A binder for this site on the type II methyltransferase M2.MboI of Moraxella bovis has to satisfy a chemically mixed surface. Acidic, basic and amide side chains lie along its helices and loops, beside a patch of aliphatic and aromatic ones, so polar groups need partners while nonpolar groups need cover. All structures here were predicted, and the binding outcomes were computed from them rather than measured.

Target sequence: MRIKPYFESDDKNFNIYQGNCIDFMSHFQDNSIDMIFADPPYFLSNDGLTFKNSIIQSVNKGEWDKNDNEASIYNFNHEWIAQARQLLKDNGTIWISGTHHNIFTVGQVLKENNFKILNIITWEKPNPPPNFSCRYFTYSSEWIIWARKHSKIPHYFNYDLMKKLNGDKQQKDIWRLPAVGSWEKTQGKHPTQKPLGLLSRIILSSTQKDDLILDPFSGSGTTGIAGVLLDRNYIGIEQELEFLELSKRRYHEITPVLKNEFKQKIRKQISAI

Starting minibinder, 75 residues: DDSSSAAGFTLADNRRRRELWARLVQARRSGSSGSRNSAEYRRDTREYLRLSRKADRAARRARRNGVRFVLLEDN

Computed backbone of the complex, before any changes:
């Protein structure tokens, strides 16, 4: 029986699949992916059902207490990260975004699966909401762990382009980028959508044209939109029909005229940082 | 197993390779240096590396043939 995409573009550079990412990753040929970007869910409640994105069906429900919740979070991250490692080419890399809720578990799992962590990128947001509780500092950042598959096999890094975009200076690991603007959410909202400028810097720094990118938690498809704008090939996995349809609408929105506008807006964001 | 459309790398190969990886990770996590020196660990490592080379060859062959990616299927 043949596995069919939810949507496949005419030139086959934008492919999205409906389903659980664990199940679908098990069917991709190993050693074939150049780069993975992932924004995995994290759990905020004792029942394990409060999510940053739409993967409720992929979390096993059962009798559990606080210890079972932590074990479930660990096991979830171990399972998809272990599979992601097998899909990567030997020189492939992975980028995983998170907050204080999950990033330490992700880091532990990466190390246990023999990834070499290259950076922890801090995405600094210029206009965070104020902290009215007065009990801790205002949350103004998110983190992205960048790691390569093998400690001894070099990864691709476009050092020269990253310098050019930063006034001929090395880029640092704190990236100041605005949150998602209205220009990039014209087709609808996703609760945890990342900005195209963020994904474009990730893609430009760590991949080459025609490279194959996987996003196992694709959501609104931002990784794929950035990838197509930059002449990469994309596979996205998402469970929720609403977000698969949003991704498809965002893909169809990219006409030759709008492609140039999007690229100019992205250029302004990543060159000013 | 001949259920795959991928040249020479099957869904069974994929599953076996991932099973071996899970066993190797667990052996390293247990903290027992004897586990990592065992004959079983060495056999699992060799077989994992053999399947990894097979996967690499299949991926390179698909790229030479203009195939962007391959989905492995049960028949």
């Amino acid at each position: 029986m043949r596995i069919k995409p939810y949507f496949e573009s005419d030139d086959k550079n934008f492919n999205i699949y409906q389903g659980n990412c664990i199940d679908f990753m098990s069917h991709f040929q190993d050693n074939s992916i150049d780069m993975i970007f992932a924004d995995p869910p994290y759990f905020l409640s004792n029942d394990g059902l409060t999510f940053k994105n739409s993967i409720i069906q992929s979390v096993n429900k059962g009798e559990w207490d606080k210890n079972d919740n932590e074990a479930s979070i660990y096991n979830f991250n171990h399972e998809w990260i272990a599979q992601a490692r097998q899909l990567l080419k030997d020189n492939g890399t992975i980028w995983i975004s998170g907050t204080h809720h999950n990033i330490f578990t992700v880091g532990q799992v990466l190390k246990e699966n023999n990834f070499k962590i290259l950076n922890i990128i801090t995405w600094e947001k210029p206009n965070p909401p104020p902290n009215f509780s007065c009990r801790y500092f205002t949350y103004s950042s998110e983190w992205i762990i960048w790691a390569r598959k093998h400690s001894k096999i070099p990864h691709y890094f476009n050092y020269d382009l990253m310098k050019k975009l930063n006034g001929d200076k090395q880029q640092k690991d704190i990236w100041r980028l605005p949150a998602v603007g209205s220009w990039e959410k014209t087709q609808g909202k996703h609760p945890t959508q990342k900005p195209l400028g963020l994904l474009s810097r990730i893609i430009l720094s760590s991949t080459q044209k025609d490279d194959l990118i996987l996003d196992p938690f694709s959501g609104s498809g931002t990784t794929g939109i950035a990838g197509v704008l930059l002449d990469r090939n994309y596979i996205g996995i998402e469970q929720e029909l609403e977000f698969l349809e949003l991704s498809k609408r965002r893909y169809h929105e990219i006409t030759p005229v709008l492609k140039n506008e999007f690229k100019q807006k992205i250029r302004k964001q990543i060159s000013a940082i | 197993d001949d259920s795959s459309s991928a040249a020479g790398f099957t869904l069974a190969d994929n599953r076996r390779r991932r099973e071996l990886w899970a066993r190797l990770v667990q052996a390293r996590r247990s903290g027992s240096s004897g586990s990592r020196n065992s004959a079983e660990y060495r056999r699992d490592t060799r077989e994992y590396l053999r399947l990894s080379r097979k996967a690499d060859r299949a991926a390179r062959r698909a790229r030479r043939n203009g195939v962007r990616f391959v989905l492995l299927e049960d028949n």

Each edit was made on the parent, the best design up to that point, and compared with it.

## Trial 1: N75F

The binder's last residue, Asn75, had no steady contact with the target. With N75F, the design was predicted to bind far more weakly, and the edit was dropped. Phenylalanine found no steady partner either, while binder Asn14 lost its hydrogen bond to the backbone of target Ser26. That distant change hardly explained so large an effect.

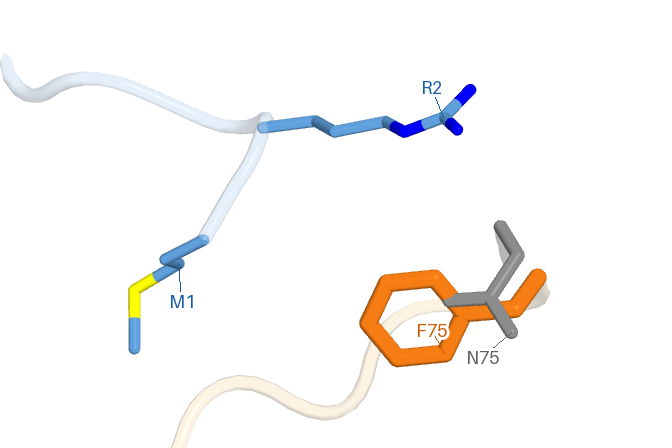
N75F near target Met1 and Arg2, with the old side chain in gray, the new one in orange and target residues in blue. Each close-up shows one of several predicted models, with close polar atoms joined by dashes; a bond that most other predictions lack is treated as absent in the text.

## Trial 2: W21Y

Trp21, in the binder's first helix, lay against target Arg85, Gln86, Asn113 and Asn114 and hydrogen-bonded to Asn113. Predicted affinity fell sharply with W21Y, so tryptophan stayed. Tyrosine still bonded to Asn113 and reached Ala82, but no longer covered Asn114, and binder Arg29 lost its hold on target Glu112. The broader indole probably spanned this surface better.

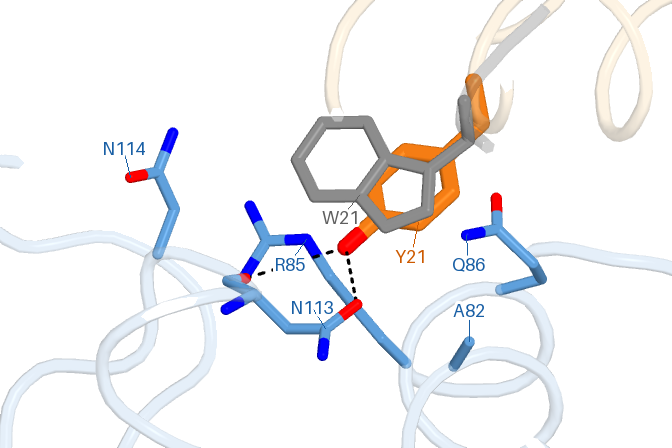
W21Y with target Ala82, Arg85, Gln86, Asn113 and Asn114.

## Trial 3: F69I

F69I changed a residue in the binder's C-terminal loop that rested on target Asn15, Phe28, Leu212 and Ile235. The design was predicted to bind more tightly and became the parent. Isoleucine touched the same four residues. Binder Phe9 and Asn14 gained contact with target Gln29 and Asp30, respectively, although the Arg29 salt bridge and a hydrogen bond from binder Arg68 disappeared. A smaller side chain may have let the binder settle differently.

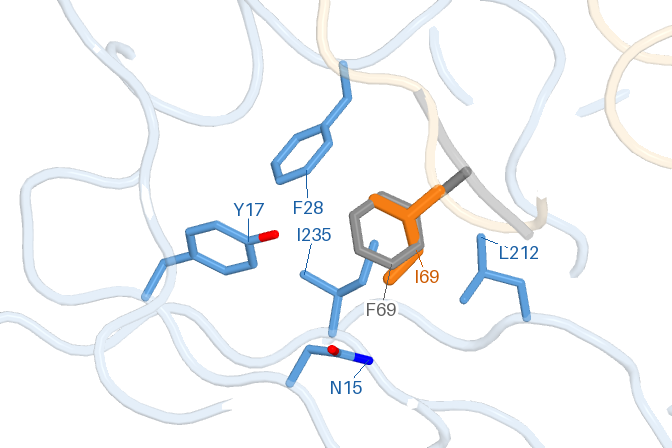
F69I among target Asn15, Tyr17, Phe28, Leu212 and Ile235.

## Trial 4: D56T

Asp56, in the binder's third helix, sat close to the like charge of target Asp90. D56T was predicted to be very harmful and was discarded. Threonine removed that pairing and hydrogen-bonded to target Asn31, but binder Arg18, Trp21 and Ala55 each lost an interaction. Shifts across the interface may have outweighed any local relief.

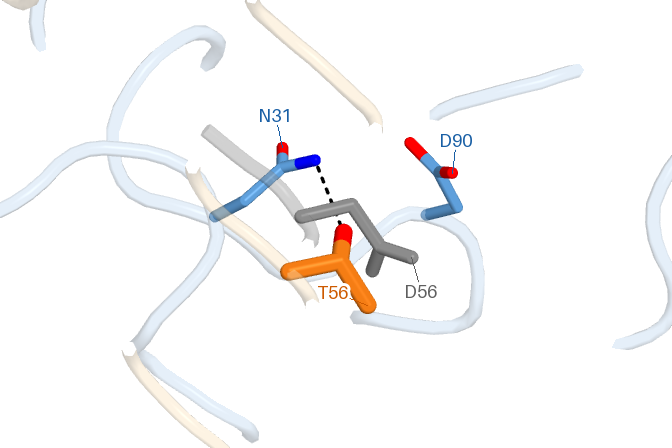
D56T beside target Asn31 and Asp90.

## Trial 5: N14K

Asn14, in the binder's first helix, touched target Asp30 and hydrogen-bonded to the backbone of Ser26, Phe28 and Asp30. N14K raised predicted affinity and was carried forward alongside F69I. Lysine formed a salt bridge with Asp30, bonded to the backbone of Met25 and Phe28, and lay along Ser26 and His27. Binder Arg18 gave up those same backbone partners. An ammonium group probably suited this cluster of carbonyls and a carboxylate better than a neutral amide did.

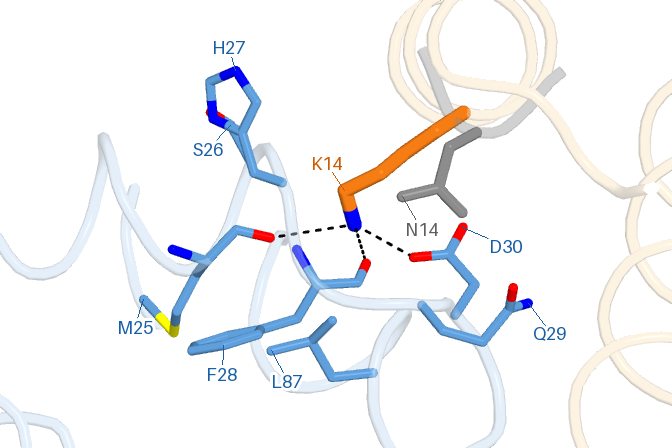
N14K with target Met25 through Asp30 and Leu87.

## Trial 6: R63K

R63K altered a third-helix arginine that formed a salt bridge with target Asp34 and a hydrogen bond to the Ser32 backbone, close to positively charged Lys89. Predicted affinity held about level, and the parent was kept. Lysine lost both bonds and remained near Lys89, which suggested that these bonds contributed little overall.

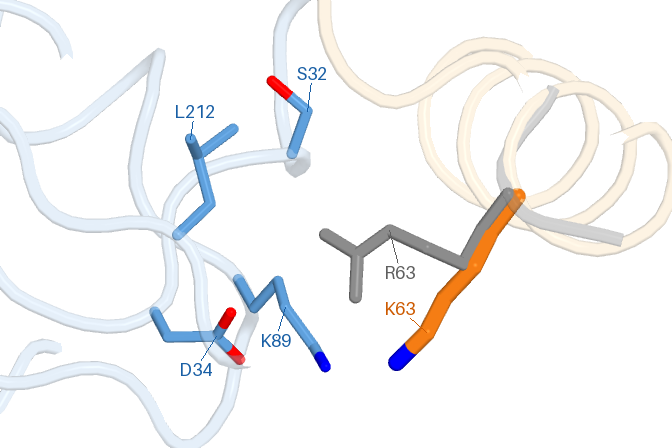
R63K near target Ser32, Asp34, Lys89 and Leu212.

## Trial 7: I69N

Binder Ile69 covered target Asn15, Phe28, Leu212 and Ile235. The polar replacement I69N was predicted to be harmless, though no improvement, so isoleucine remained. Asparagine hydrogen-bonded to Asn15 and, of its other neighbors, kept only Ile235, while binder Leu71 reached target Phe24. New contacts may have offset the lost packing. Modest size seemed to matter more here than hydrophobicity.

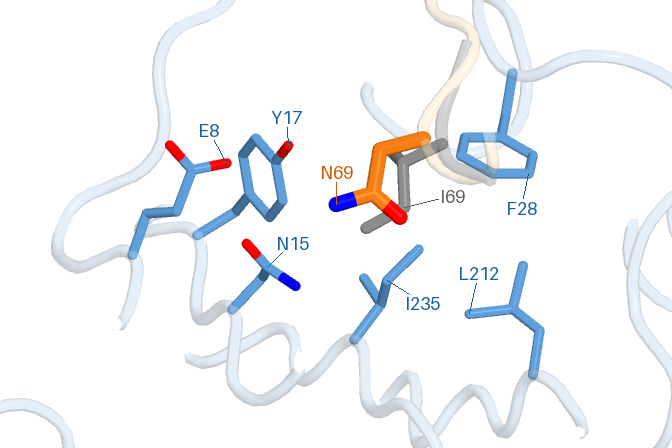
I69N among target Glu8, Asn15, Tyr17, Phe28, Leu212 and Ile235.

## Trial 8: D56E

D56E lengthened the binder's acidic side chain near target Asp90. The design was predicted to bind about as tightly as the parent and was not adopted. Glutamate remained close to Asp90. Both acids thus fared better than threonine had, although their contacts did not show why.

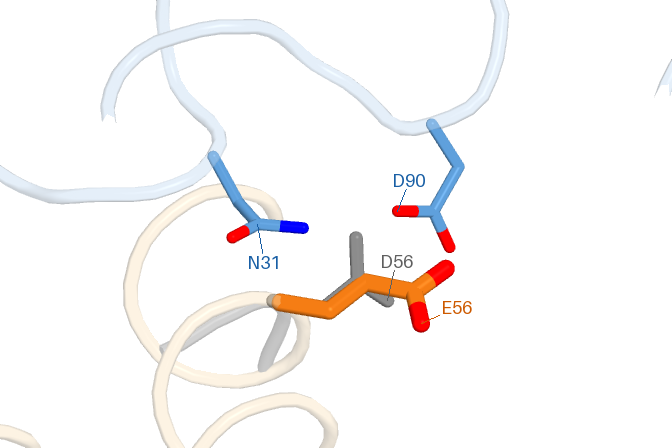
D56E beside target Asn31 and Asp90.

## Trial 9: Y48H

Tyr48, in the binder's third helix, leaned on target Gln86 and hydrogen-bonded to it. Y48H made no appreciable difference to predicted binding, and tyrosine was retained. The shorter histidine had no lasting target contact, and binder Arg17 also loosened from Gln86. Binder Lys14 and Arg18 picked up contacts with that glutamine, possibly compensating.

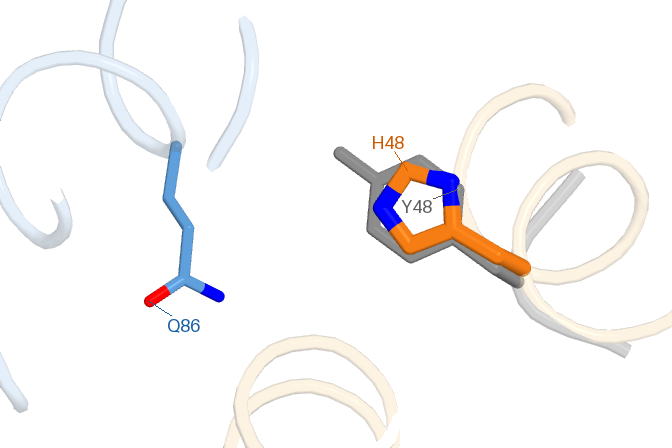
Y48H with target Gln86.

## Trial 10: K14R

Binder Lys14 paired with target Asp30, bonded to the backbone of Met25 and Phe28, and touched Ser26 and His27. With K14R, the design was predicted to bind more weakly, so lysine stayed. Arginine preserved the salt bridge but traded both backbone bonds for one to Ser26 and lost touch with His27. Charge alone was apparently insufficient, with lysine's compact tip fitting the carbonyls better than a flat guanidinium.

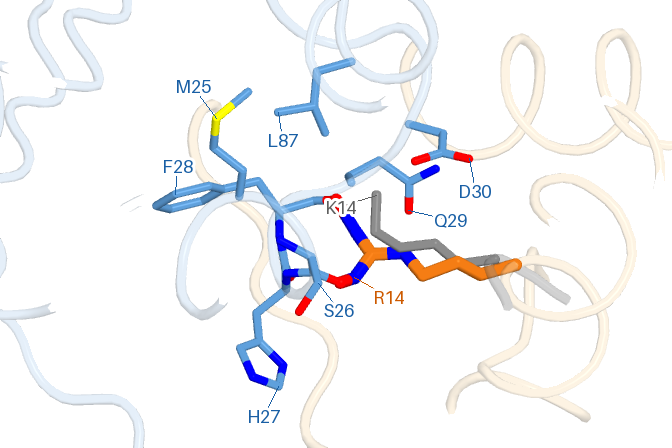
K14R with target Met25 through Asp30 and Leu87.

## Trial 11: E73L

E73L replaced a glutamate near the binder's C-terminus that had no consistent partner in the parent. The edit was predicted to be neutral and was left out. Leucine only grazed target Met1 and Ile3, probably burying too little surface to matter.

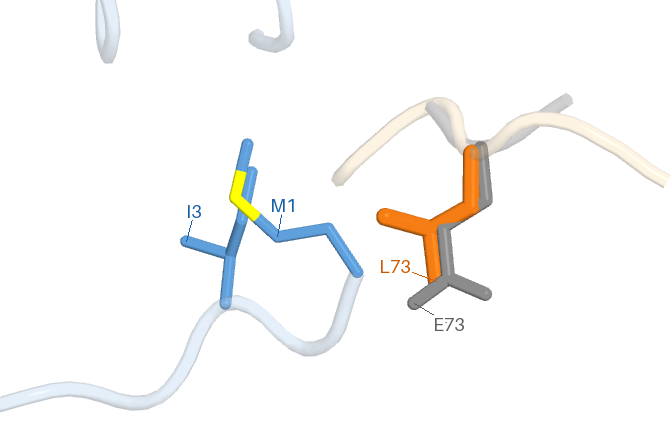
E73L near target Met1 and Ile3.

## Trial 12: R17W

Arg17, in the binder's first helix, lay against target Asp30 and Gln86, near Lys149. It formed a salt bridge with Asp30 and hydrogen bonds to Asn31 and Gln86. R17W caused a steep fall in predicted affinity and was rejected. Tryptophan still touched Asp30 and Gln86 but made none of those bonds, and binder Trp21 and Tyr48 lost contact with Gln86. A bulky neutral ring was probably a poor substitute for a cation here.

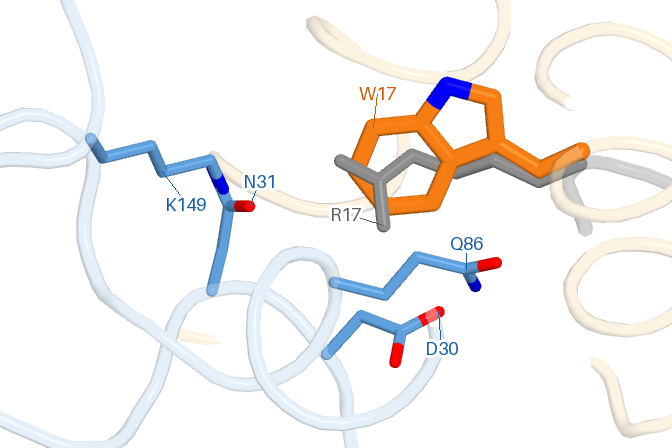
R17W with target Asp30, Asn31, Gln86 and Lys149.

## Trial 13: R28K

Arg28, in the binder's first helix, only brushed target Glu112 and Asn114. After R28K, predicted affinity was essentially unchanged, and the parent stood. Lysine gained a hydrogen bond to Asn114, but such a bond at the rim may be worth little more than one to water.

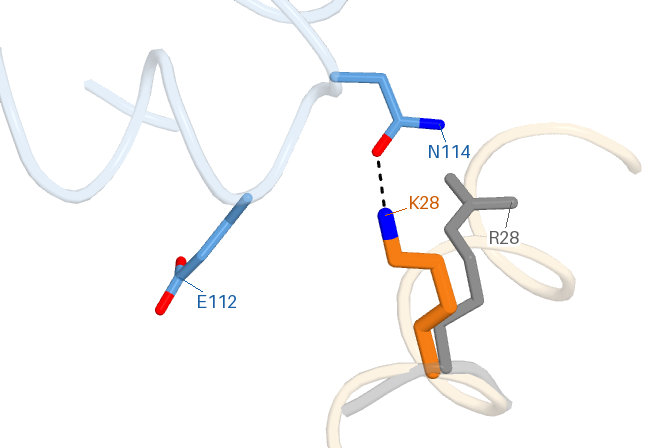
R28K near target Glu112 and Asn114.

## Trial 14: R17K

R17K returned to the binder arginine that linked target Asp30, Asn31 and Gln86. This edit was predicted to be harmless but brought no gain, so arginine remained. Lysine kept the Asp30 salt bridge and one hydrogen bond to Gln86, losing the packing and the other bonds. Set against tryptophan, it suggested that the charge pair and a polar link to Gln86 were what counted.

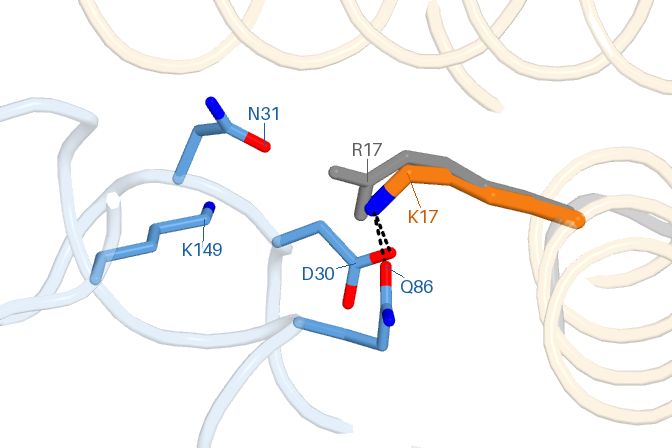
R17K with target Asp30, Asn31, Gln86 and Lys149.

## Trial 15: A58G

Ala58, in the binder's third helix, made only glancing contact with target Gln29. A58G left predicted binding much as it was and was not kept. Glycine also just skimmed Gln29. Binder Arg63 lost its bonds to target Ser32 and Asp34, again suggesting that they were dispensable.

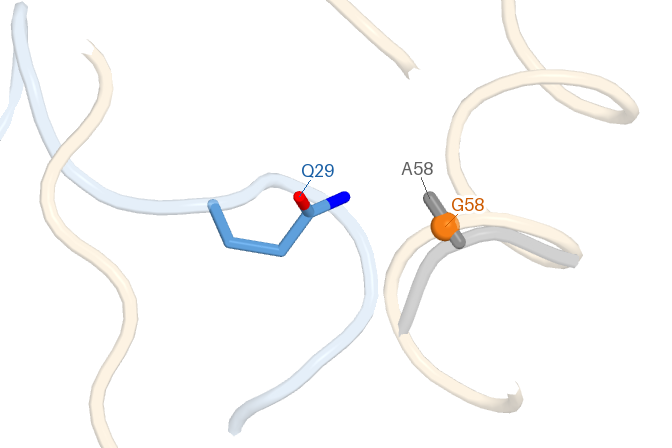
A58G beside target Gln29.

## What the target favored

The best design combined F69I and N14K. It was predicted to bind far more tightly than the starting design, with a confidently modelled interface.

Final sequence: DDSSSAAGFTLADKRRRRELWARLVQARRSGSSGSRNSAEYRRDTREYLRLSRKADRAARRARRNGVRIVLLEDN

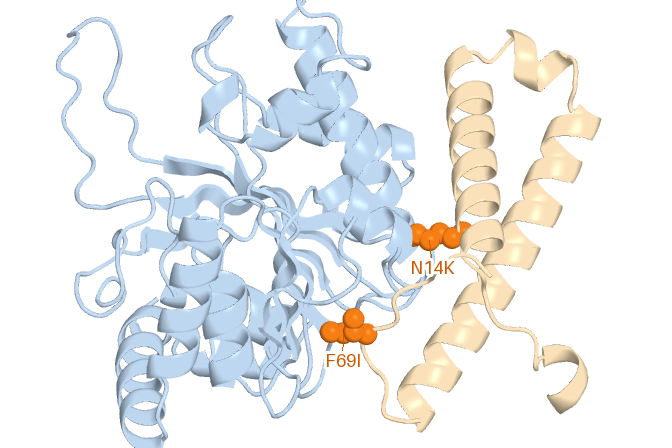
The final complex, with the target in pale blue, the binder in pale orange and side chains that differ from the start as orange spheres.

The predictions favored two cations from the binder's first helix around target Asp30: lysine specifically at position 14, where it also reached backbone carbonyls, and arginine or lysine at 17. They preferred tryptophan to tyrosine at 21, across target Arg85, Gln86, Asn113 and Asn114. At binder position 69, isoleucine beat phenylalanine, and asparagine did about as well as isoleucine. Binder Val70 and Leu72 paired their backbones with target Gln29 and His27, and Leu71 covered nearby nonpolar residues, though none of the three was edited.

Binder positions 28, 48, 58, 63 and 73 tolerated the single replacements tried. The predictions argued against arginine at 14, tryptophan at 17, threonine in place of an acid at 56, and phenylalanine at the terminal position 75.